Researcher: Which surface of the target does the binder cover?

Modeller: Mainly a helix near the N-terminus of a VapC family toxin from Nocardioides, a type II toxin-antitoxin protein, along with neighbouring loops. The structures and every verdict on binding here come from computation, not experiment.

Researcher: The target sequence is MPRRHLRALETWLMRRLILDSDVLLFGFGAPHRWQAHTKRIIVAAERRELELHLSVEALQEFLFHRMRRTPRGLALAQLRTVEDIAHAHPFDAAVWQRTRHLIATTSIRGRDAIHAATALEHGFTEIVTGDEAFAAVPGLTPVTPDRLNL

The starting binder, a 74-residue minibinder, is MLDEIQKLSQKVRKELKAAGDDNKKRLKVLKKFRKQLRKIFKKHLKAGSVSEAEAKYYRELMKVVEEAIKFLEQ

In silico complex, binder last:
């Protein structure tokens, strides 16, 4: 039998992380206490040691934030780096319905509800974030970047 | 159940990486993994806490593990 069976198993065992937009931004912006942690996540995803997952909304937030702080060409290059390694989940009707429900039933605010809804729709039980507000979301546990065992 | 399987899976991934190209060590790790997976599944099944989706996840993972074991035993 070909070695594909061992590689299939390695794929099944691969760790998945979903990040909010702020954690993603720590790797590209001004120095931050968690900057090194985000960079390690990016390197691990490049090495295929984990799968990096994001909502499409997190990508939009990332681009607009970088554009306010760097020239457009550089902001787009930084975005391409993220897009090359991340699994971006669409903002579709199912994510919208869950977002609306979370806003109606919890204290979570704004775009954070989209990130949480995306995580839940795709089977995540944790989200990598520095925002404890995600603890208000049933079924989802916020995990700070420094608490990841990479 | 899924969290428990995923945590075990990360430990096994590290053990397989440490085994490198040593197929005897790989086989030993995978046979232990298979046994531990069965134990986790039986525990949650007895407790009545296994969803249809979780059972499907377990069966598909076990199939991949069995195929890897069979490959290494050749």
């Amino acid at each position: 039998m070909p070695r594909r069976h061992l590689r299939a198993l390695e794929t099944w065992l691969m760790r998945r992380l979903i990040l909010d937009s702020d954690v993603l931004l720590f790797g590209f912006g001004a120095p931050h206490r968690w900057q090194a942690h985000t960079k390690r996540i990016i390197v691990a995803a490049e090495r295929r040691e984990l799968e990096l997952h994001l909502s499409v909304e997190a990508l939009q937030e990332f681009l607009f934030h970088r554009m306010r702080r760097t020239p457009r060409g550089l902001a787009l290059a930084q975005l391409r780096t993220v897009e090359d390694i991340a699994h971006a989940h669409p903002f579709d009707a199912a994510v919208w319905q869950r977002t609306r429900h979370l806003i109606a039933t919890t204290s979570i605010r704004g775009r954070d509800a989209i990130h949480a809804a995306t995580a839940l729709e795709h089977g995540f039980t944790e989200i990598v974030t520095g925002d404890e507000a995600f603890a208000a979301v049933p079924g989802l546990t916020p995990v700070t970047p420094d608490r990841l065992n990479l | 159940m899924l969290d428990e399987i995923q945590k075990l899976s990360q430990k096994v991934r590290k053990e397989l990486k440490a085994a490198g190209d040593d197929n005897k060590k790989r086989l030993k790790v995978l046979k232990k993994f298979r046994k531990q997976l069965r134990k986790i599944f039986k525990k949650h099944l007895k407790a009545g806490s296994v969803s249809e989706a979780e059972a499907k996840y377990y069966r598909e993972l076990m199939k991949v593990v069995e195929e890897a074991i069979k490959f290494l035993e050749q």

How do they meet?

Modeller: The binder's second and third helices lie against the target's Leu6, Leu9, Trp12 and Leu13, a hydrophobic stretch, while its first helix supplies hydrogen bonds. Each candidate carries substitutions in the binder and is compared with the parent sequence, the best design so far.

Researcher: Take glutamine in place of Ser9, glutamate in place of Leu45 and asparagine in place of Glu66. Ser9, in the first helix, grazes target Leu13; the others make no lasting target contact.

Modeller: Predicted affinity is essentially unchanged, so the parent sequence stays. Gln9 rests against target Leu13 and hydrogen-bonds to the backbone of Trp12, but the set shows no net benefit.

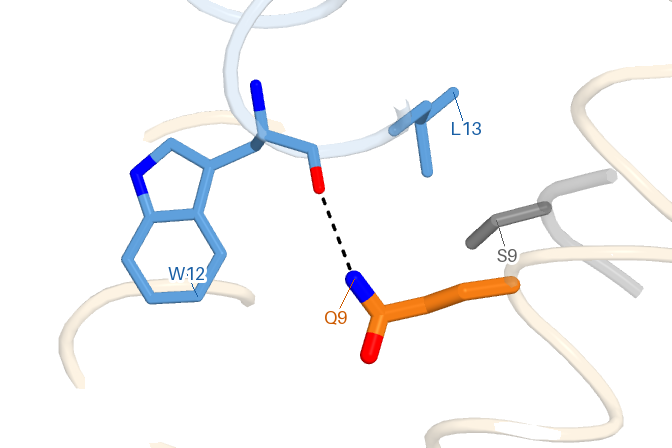
Glutamine in place of Ser9 beside target Trp12 and Leu13, with the old side chain gray, the new one orange and target residues blue. Throughout, dashed lines are the polar contacts of just the one model drawn; the text goes by what most predictions agree on, which may be fewer bonds.

Researcher: What about tyrosine in place of both Gln10 and Ala68? Gln10 hydrogen-bonds to the target's Leu13 backbone and touches its Arg15. Ala68, in the third helix, brushes target His5, Leu6 and Leu9.

Modeller: That is predicted to diminish binding, and no reliable binding arrangement emerges. Losing the amide's hydrogen bond could be responsible, as could crowding from a ring at position 68.

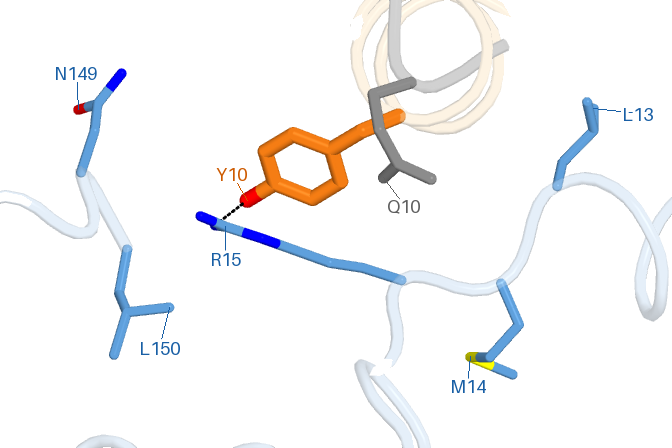
Tyrosine in place of Gln10, with target Leu13, Met14 and Arg15.

Researcher: Consider lysine in place of Arg13, tyrosine in place of Phe33 and leucine in place of Phe71. Arg13 and Phe33 both touch target Leu13, and Arg13 hydrogen-bonds to the target's Glu49 backbone. Phe71 covers target Met1, Pro2, Arg3 and Leu6.

Modeller: This candidate comes out behind in the prediction, with its placement uncertain. Lysine offers fewer hydrogen-bond donors, and tyrosine brings a hydroxyl to a hydrophobic contact; either might cost something.

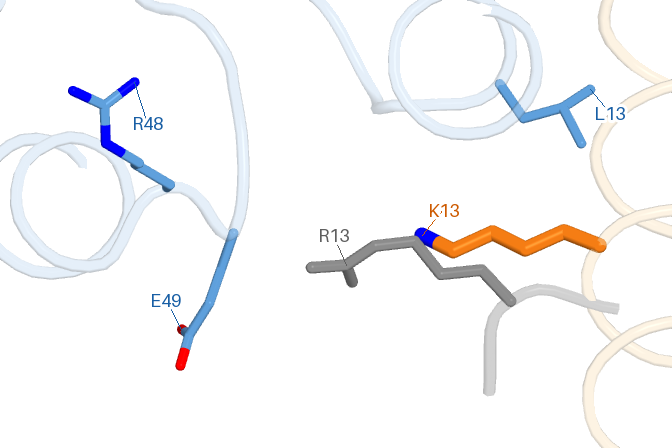
Lysine in place of Arg13, with target Leu13, Arg48 and Glu49.

Researcher: And leucine in place of both Val64 and Phe71? Val64, in the third helix, sits against target Ala8, Leu9 and Trp12, and Phe71 covers the N-terminus.

Modeller: The prediction is about level, and the parent sequence remains. Leu64 keeps target Leu9 and Trp12, while Leu71 keeps only Arg3. The binder's Arg26, Val65 and Glu67 pick up target Leu6, Leu9 and His5 respectively, which may offset the losses.

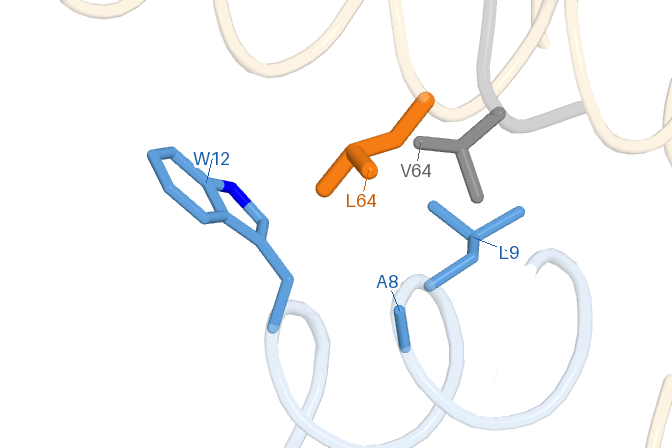
Leucine in place of Val64, with target Ala8, Leu9 and Trp12.

Researcher: Suppose we have lysine in place of both Arg13 and Arg26. Arg13 contacts target Leu13 and Glu49; Arg26, in the second helix, just reaches target Leu6.

Modeller: Predicted affinity decreases, and the binder has no dependable position. Charge is preserved, so arginine's reach or its guanidinium group probably matters. Position 13 is the likelier source, though it is not changed alone.

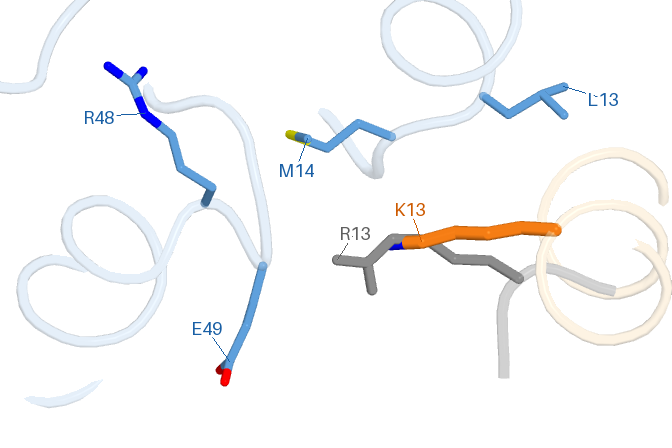
Lysine in place of Arg13, with target Leu13, Met14, Arg48 and Glu49.

Researcher: How about isoleucine in place of Leu61, which leans on target Trp12, with leucine in place of Phe71 at the target's N-terminus?

Modeller: The pair is expected to hurt, and the complex is poorly defined. Since Leu71 is tolerated alongside Leu64, suspicion falls on Ile61, whose branching near the backbone may fit the tryptophan less well.

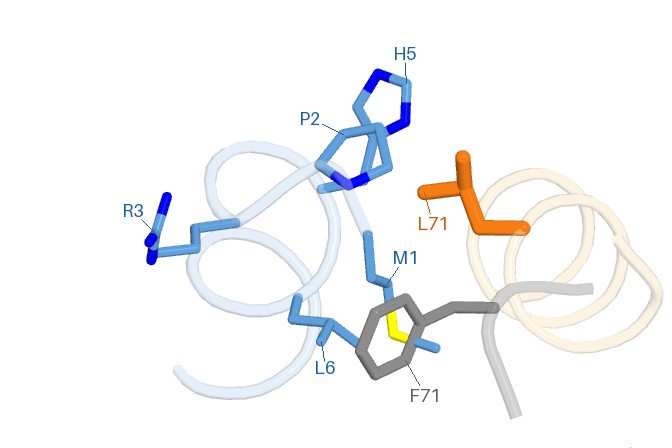
Leucine in place of Phe71, with target Met1, Pro2, Arg3 and Leu6.

Researcher: Now arginine in place of Tyr57 and phenylalanine in place of Leu61. Both old residues touch target Trp12 from the third helix.

Modeller: These are predicted to boost binding, and both enter the parent sequence. Phe61 spans target Trp12 and Leu13, plausibly filling that hydrophobic patch better. Arg57 touches target Trp12, Arg16 and Gly123; arginine can lie favorably against an indole ring, perhaps offsetting the like charge of Arg16. The binder's Leu2, Gln6 and Val12 also gain contacts.

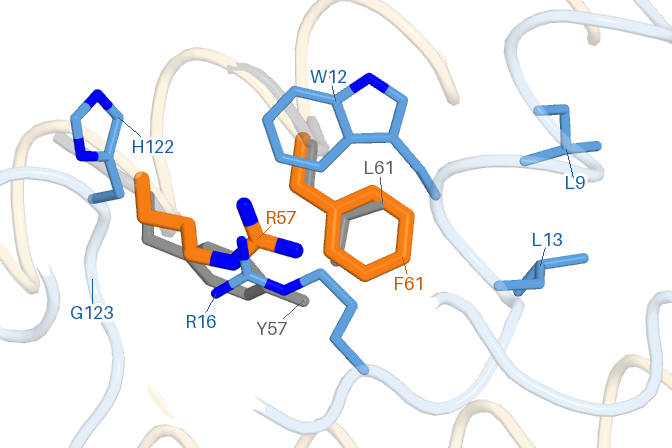
Arginine in place of Tyr57 and phenylalanine in place of Leu61 near target Trp12, Leu13 and Arg16, with the old binder laid onto the new pose.

Researcher: What of isoleucine in place of Phe33 and valine in place of Ala68? The old residues meet target Leu13 and Leu9 respectively.

Modeller: The predicted loss is large, leaving no trustworthy model of the complex. Both newcomers are beta-branched, which helices accommodate less readily, and removing the ring at 33 may leave a gap.

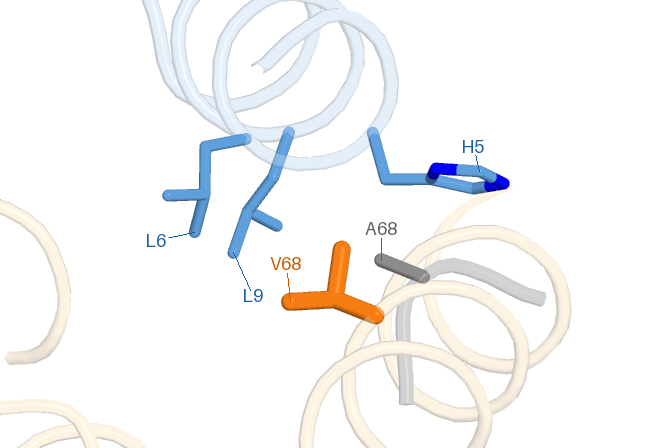
Valine in place of Ala68, with target His5, Leu6 and Leu9.

Researcher: Take proline in place of Ala53 and glutamine in place of Glu54. Early in the third helix, the old residues skim target Leu120 and Thr125 respectively.

Modeller: Predicted affinity increases, and both are carried forward. Pro53 settles against target Glu121, while Gln54 lightly touches target Gly123 and Thr125. Proline is often comfortable at a helix's start, and removing a negative charge near Glu121 may also help.

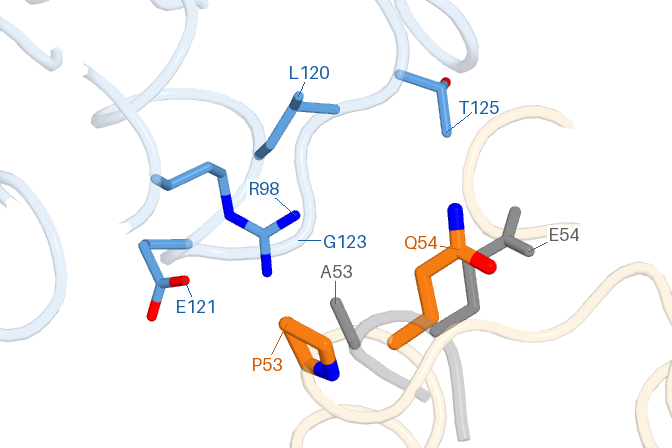
Proline in place of Ala53 and glutamine in place of Glu54, with target Leu120, Glu121, Gly123 and Thr125.

Researcher: Then methionine in place of Ser9, and glutamate in place of both Gln54 and Arg57? Ser9 now touches target Leu13, Gln54 grazes target Gly123 and Thr125, and Arg57 lies against target Trp12 and Arg16.

Modeller: This falls far behind in the prediction, with no convincing placement. Glu57 might seem a natural partner for target Arg16, but it could cover Trp12 poorly, and both glutamates add negative charge near the target's Glu121. Met9 may contribute too.

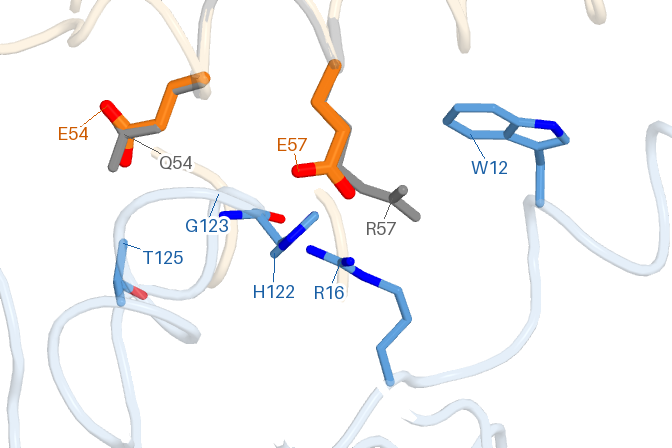
Glutamate in place of Arg57 and Gln54 near target Trp12, Arg16 and Gly123, with the variant laid onto the earlier design's pose.

Researcher: Consider threonine in place of Leu30, arginine in place of Gln54 and leucine in place of Arg57. Leu30 meets target Leu9, Gln54 is near target Gly123, and Arg57 touches target Trp12 and Arg16.

Modeller: Predicted affinity decreases sharply, and the docking is unresolved. Threonine probably covers target Leu9 less well, and leucine lacks arginine's reach, but the effects cannot be separated.

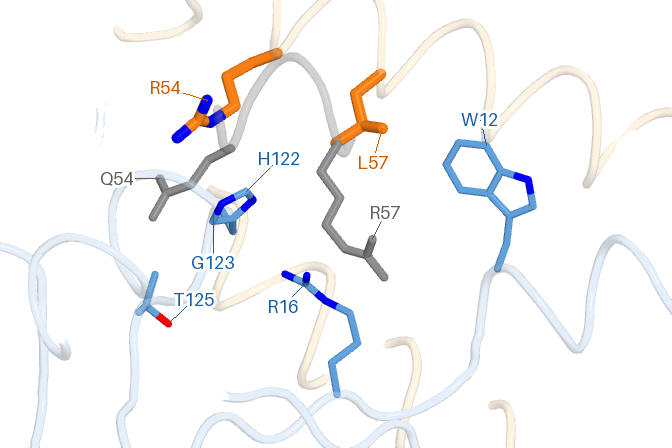
Leucine in place of Arg57 and arginine in place of Gln54, with target Trp12, Arg16, Gly123 and Thr125.

Researcher: What about leucine in place of Val65 and histidine in place of Ala68? Both old residues contact target Leu9, Val65 only faintly.

Modeller: They are expected to hurt badly. Leu65 remains marginal, while His68 touches target His5, Leu6 and Leu9 and hydrogen-bonds to the backbone of the first two. However, the binder's Arg13, though gaining target Leu13, loses the salt bridge to target Glu10 and the hydrogen bond to target Arg48 that it makes in the parent sequence. Binder Phe71 also leaves target His5. The bulkier histidine may shift the whole binder.

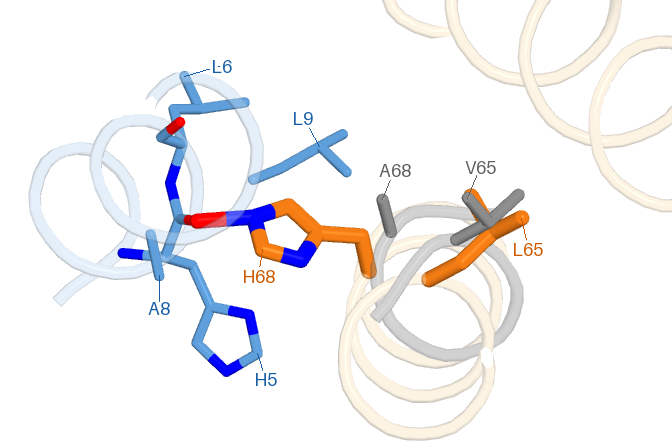
Histidine in place of Ala68 and leucine in place of Val65, with target His5, Leu6 and Leu9.

Researcher: Suppose we have tyrosine in place of Arg57 and leucine in place of Phe61, the starting residues. Arg57 and Phe61 share target Trp12, and reach Arg16 and Leu13 respectively.

Modeller: The reversal is predicted to diminish binding greatly, and the arrangement becomes uncertain. This supports the value of Arg57 and Phe61 together, without saying which matters more.

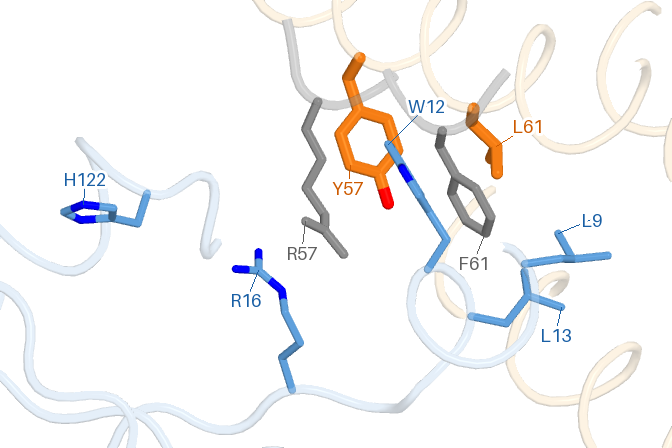
Tyrosine in place of Arg57 and leucine in place of Phe61, with target Trp12, Leu13 and Arg16.

Researcher: And phenylalanine in place of Pro53, tyrosine in place of Arg57 and valine in place of Ala68? The old residues touch target Glu121, Trp12 with Arg16, and Leu9, in that order.

Modeller: That gives a predicted loss. Phe53 meets target Gly123 instead, Tyr57 keeps only target Trp12, and Val68 touches target His5 and Leu9. Binder Arg13 loses its salt bridge and Phe71 leaves target Leu6, suggesting a less favorable seating.

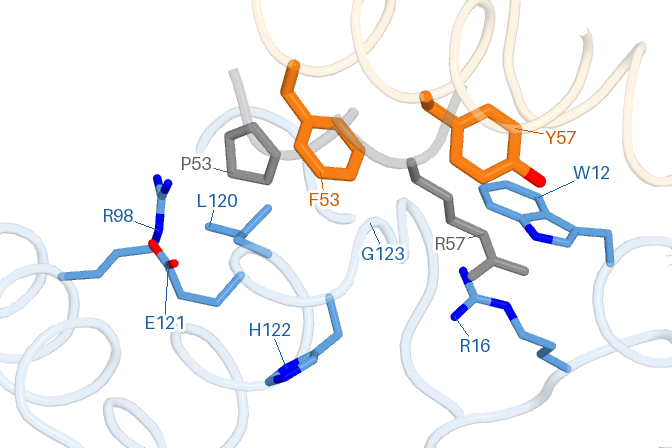
Phenylalanine in place of Pro53 and tyrosine in place of Arg57, with target Trp12, Arg16, Glu121 and Gly123.

Researcher: Now threonine in place of Ala68 and alanine in place of Phe71. Ala68 touches target Leu9; Phe71 covers target Pro2, His5 and Leu6.

Modeller: This comes out ahead in the prediction and becomes the parent sequence. Thr68 hydrogen-bonds to the target's His5 backbone and contacts His5 and Leu6, while Ala71 retains His5. Binder Arg13 and Arg26 gain target Leu13 and Leu6 respectively. Threonine may offer a hydrogen bond without histidine's bulk, or removing the ring may let the helix settle.

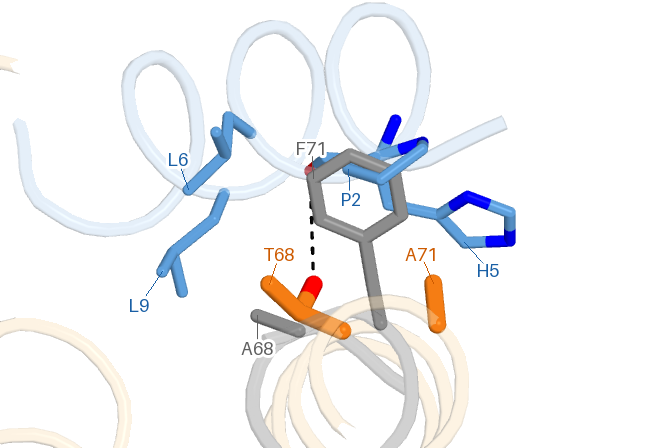
Threonine in place of Ala68 and alanine in place of Phe71, with target Pro2, His5, Leu6 and Leu9.

Researcher: Take serine in place of Gln6, arginine in place of Lys17 and methionine in place of Leu37. Only Gln6 has a steady target contact, with Arg15.

Modeller: There is a predicted gain, so all three are kept. Ser6 and Arg17 merely brush target Arg15 and Glu10 respectively, and Met37 has no lasting target contact. Binder Gln54 gains target Gly123, but Asp3 loses its hydrogen bond to target Thr125 and Val64 leaves target Ala8. These contacts do not explain the result.

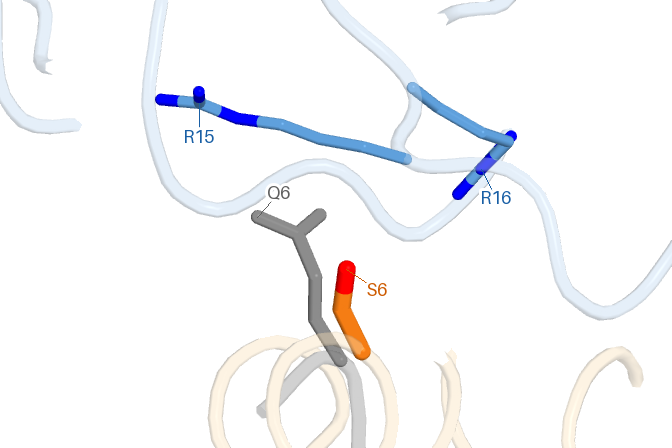
Serine in place of Gln6, with target Arg15 and Arg16.

Researcher: What of glutamate in place of Arg17, histidine in place of Pro53 and proline in place of Glu60? Arg17 skims target Glu10, Pro53 touches target Leu120 and Glu121, and Glu60 lies against target Trp12.

Modeller: Predicted affinity decreases steeply, without a credible bound position. A mid-helix proline probably distorts the segment facing target Trp12, and Glu17 could repel target Glu10.

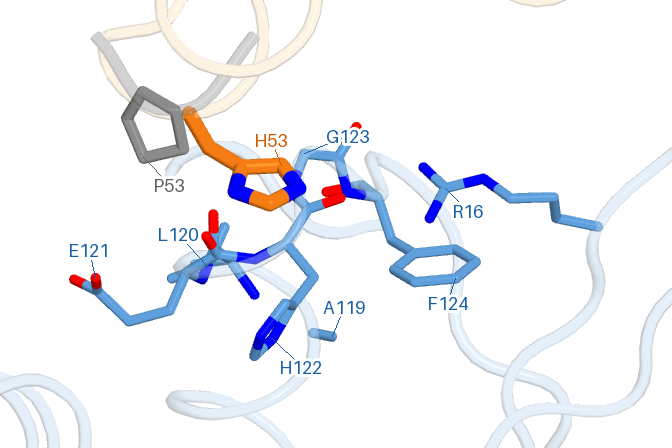
Histidine in place of Pro53 near target Leu120 and Glu121, with the variant laid onto the earlier design's pose.

Researcher: Consider isoleucine in place of Ser9, tyrosine in place of Phe61 and arginine in place of Glu67. Ser9 touches target Leu13, Phe61 spans target Trp12 and Leu13, and Glu67 grazes target His5.

Modeller: They are expected to hurt considerably, and the binder's location is unclear. Burying tyrosine's hydroxyl in the hydrophobic patch is one possible cause, though the other substitutions could share responsibility.

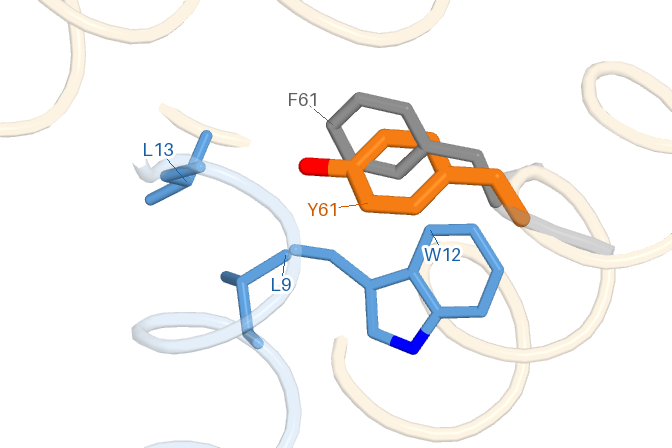
Tyrosine in place of Phe61 near target Leu9, Trp12 and Leu13, with the variant laid onto the earlier design's pose.

Researcher: And tyrosine in place of both Arg17 and Gln54, with leucine in place of Val64? The old residues lie by target Glu10, Gly123, and Leu9 with Trp12, respectively.

Modeller: A large predicted loss follows, with no well-defined complex. Leu64 is tolerated in an earlier candidate, so the bulky tyrosines are the likelier cause, although the surrounding sequence now differs.

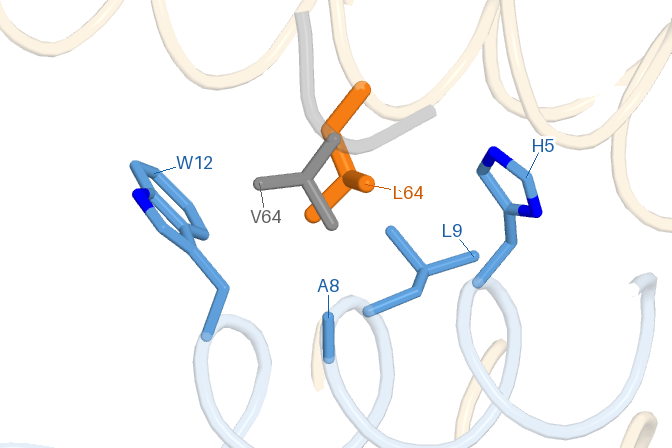
Leucine in place of Val64, with target Ala8, Leu9 and Trp12.

Researcher: Which design is best overall?

Modeller: The parent sequence carrying Ser6, Arg17, Met37, Pro53, Gln54, Arg57, Phe61, Thr68 and Ala71. It comes out far ahead of the start in the prediction, with a confidently modelled interface: MLDEISKLSQKVRKELRAAGDDNKKRLKVLKKFRKQMRKIFKKHLKAGSVSEPQAKRYREFMKVVEETIKALEQ

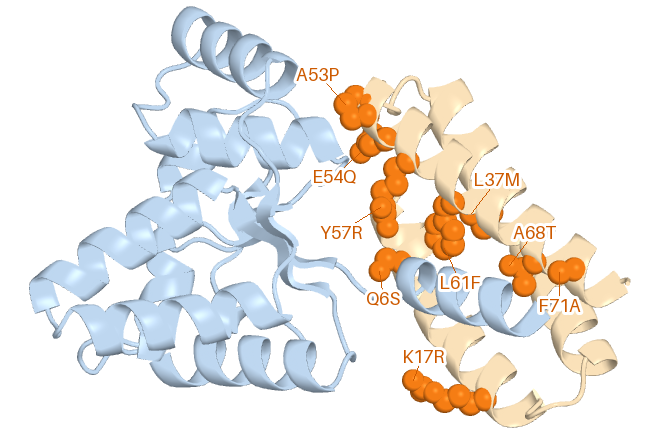
The whole final complex, with the target pale blue, the binder pale orange and side chains that differ from the start as orange spheres.

Researcher: What does this target want from a binder?

Modeller: The predictions favor hydrophobic cover for target Leu9, Trp12 and Leu13, supplied by the binder's Val12, Leu30, Phe33, Phe61 and Val64, with Arg57 and Glu60 also against the tryptophan. Polar anchors surround this: binder Gln10 bonds to the target's Leu13 backbone, Arg13 to target Glu10 and the Arg48 backbone, and Thr68 to the target's His5 backbone. At the edges, they favor compact residues: binder Pro53 against target Leu120 and Glu121, with neutral Gln54 beside it, and Ala71 paired with Thr68.

They disfavor candidates with lysine at binder position 13, rings at 68, tyrosine or isoleucine at 33 or 61, replacements for Arg57, or proline in the middle of the third helix. Because every substitution comes with others, these preferences describe combinations more securely than single residues.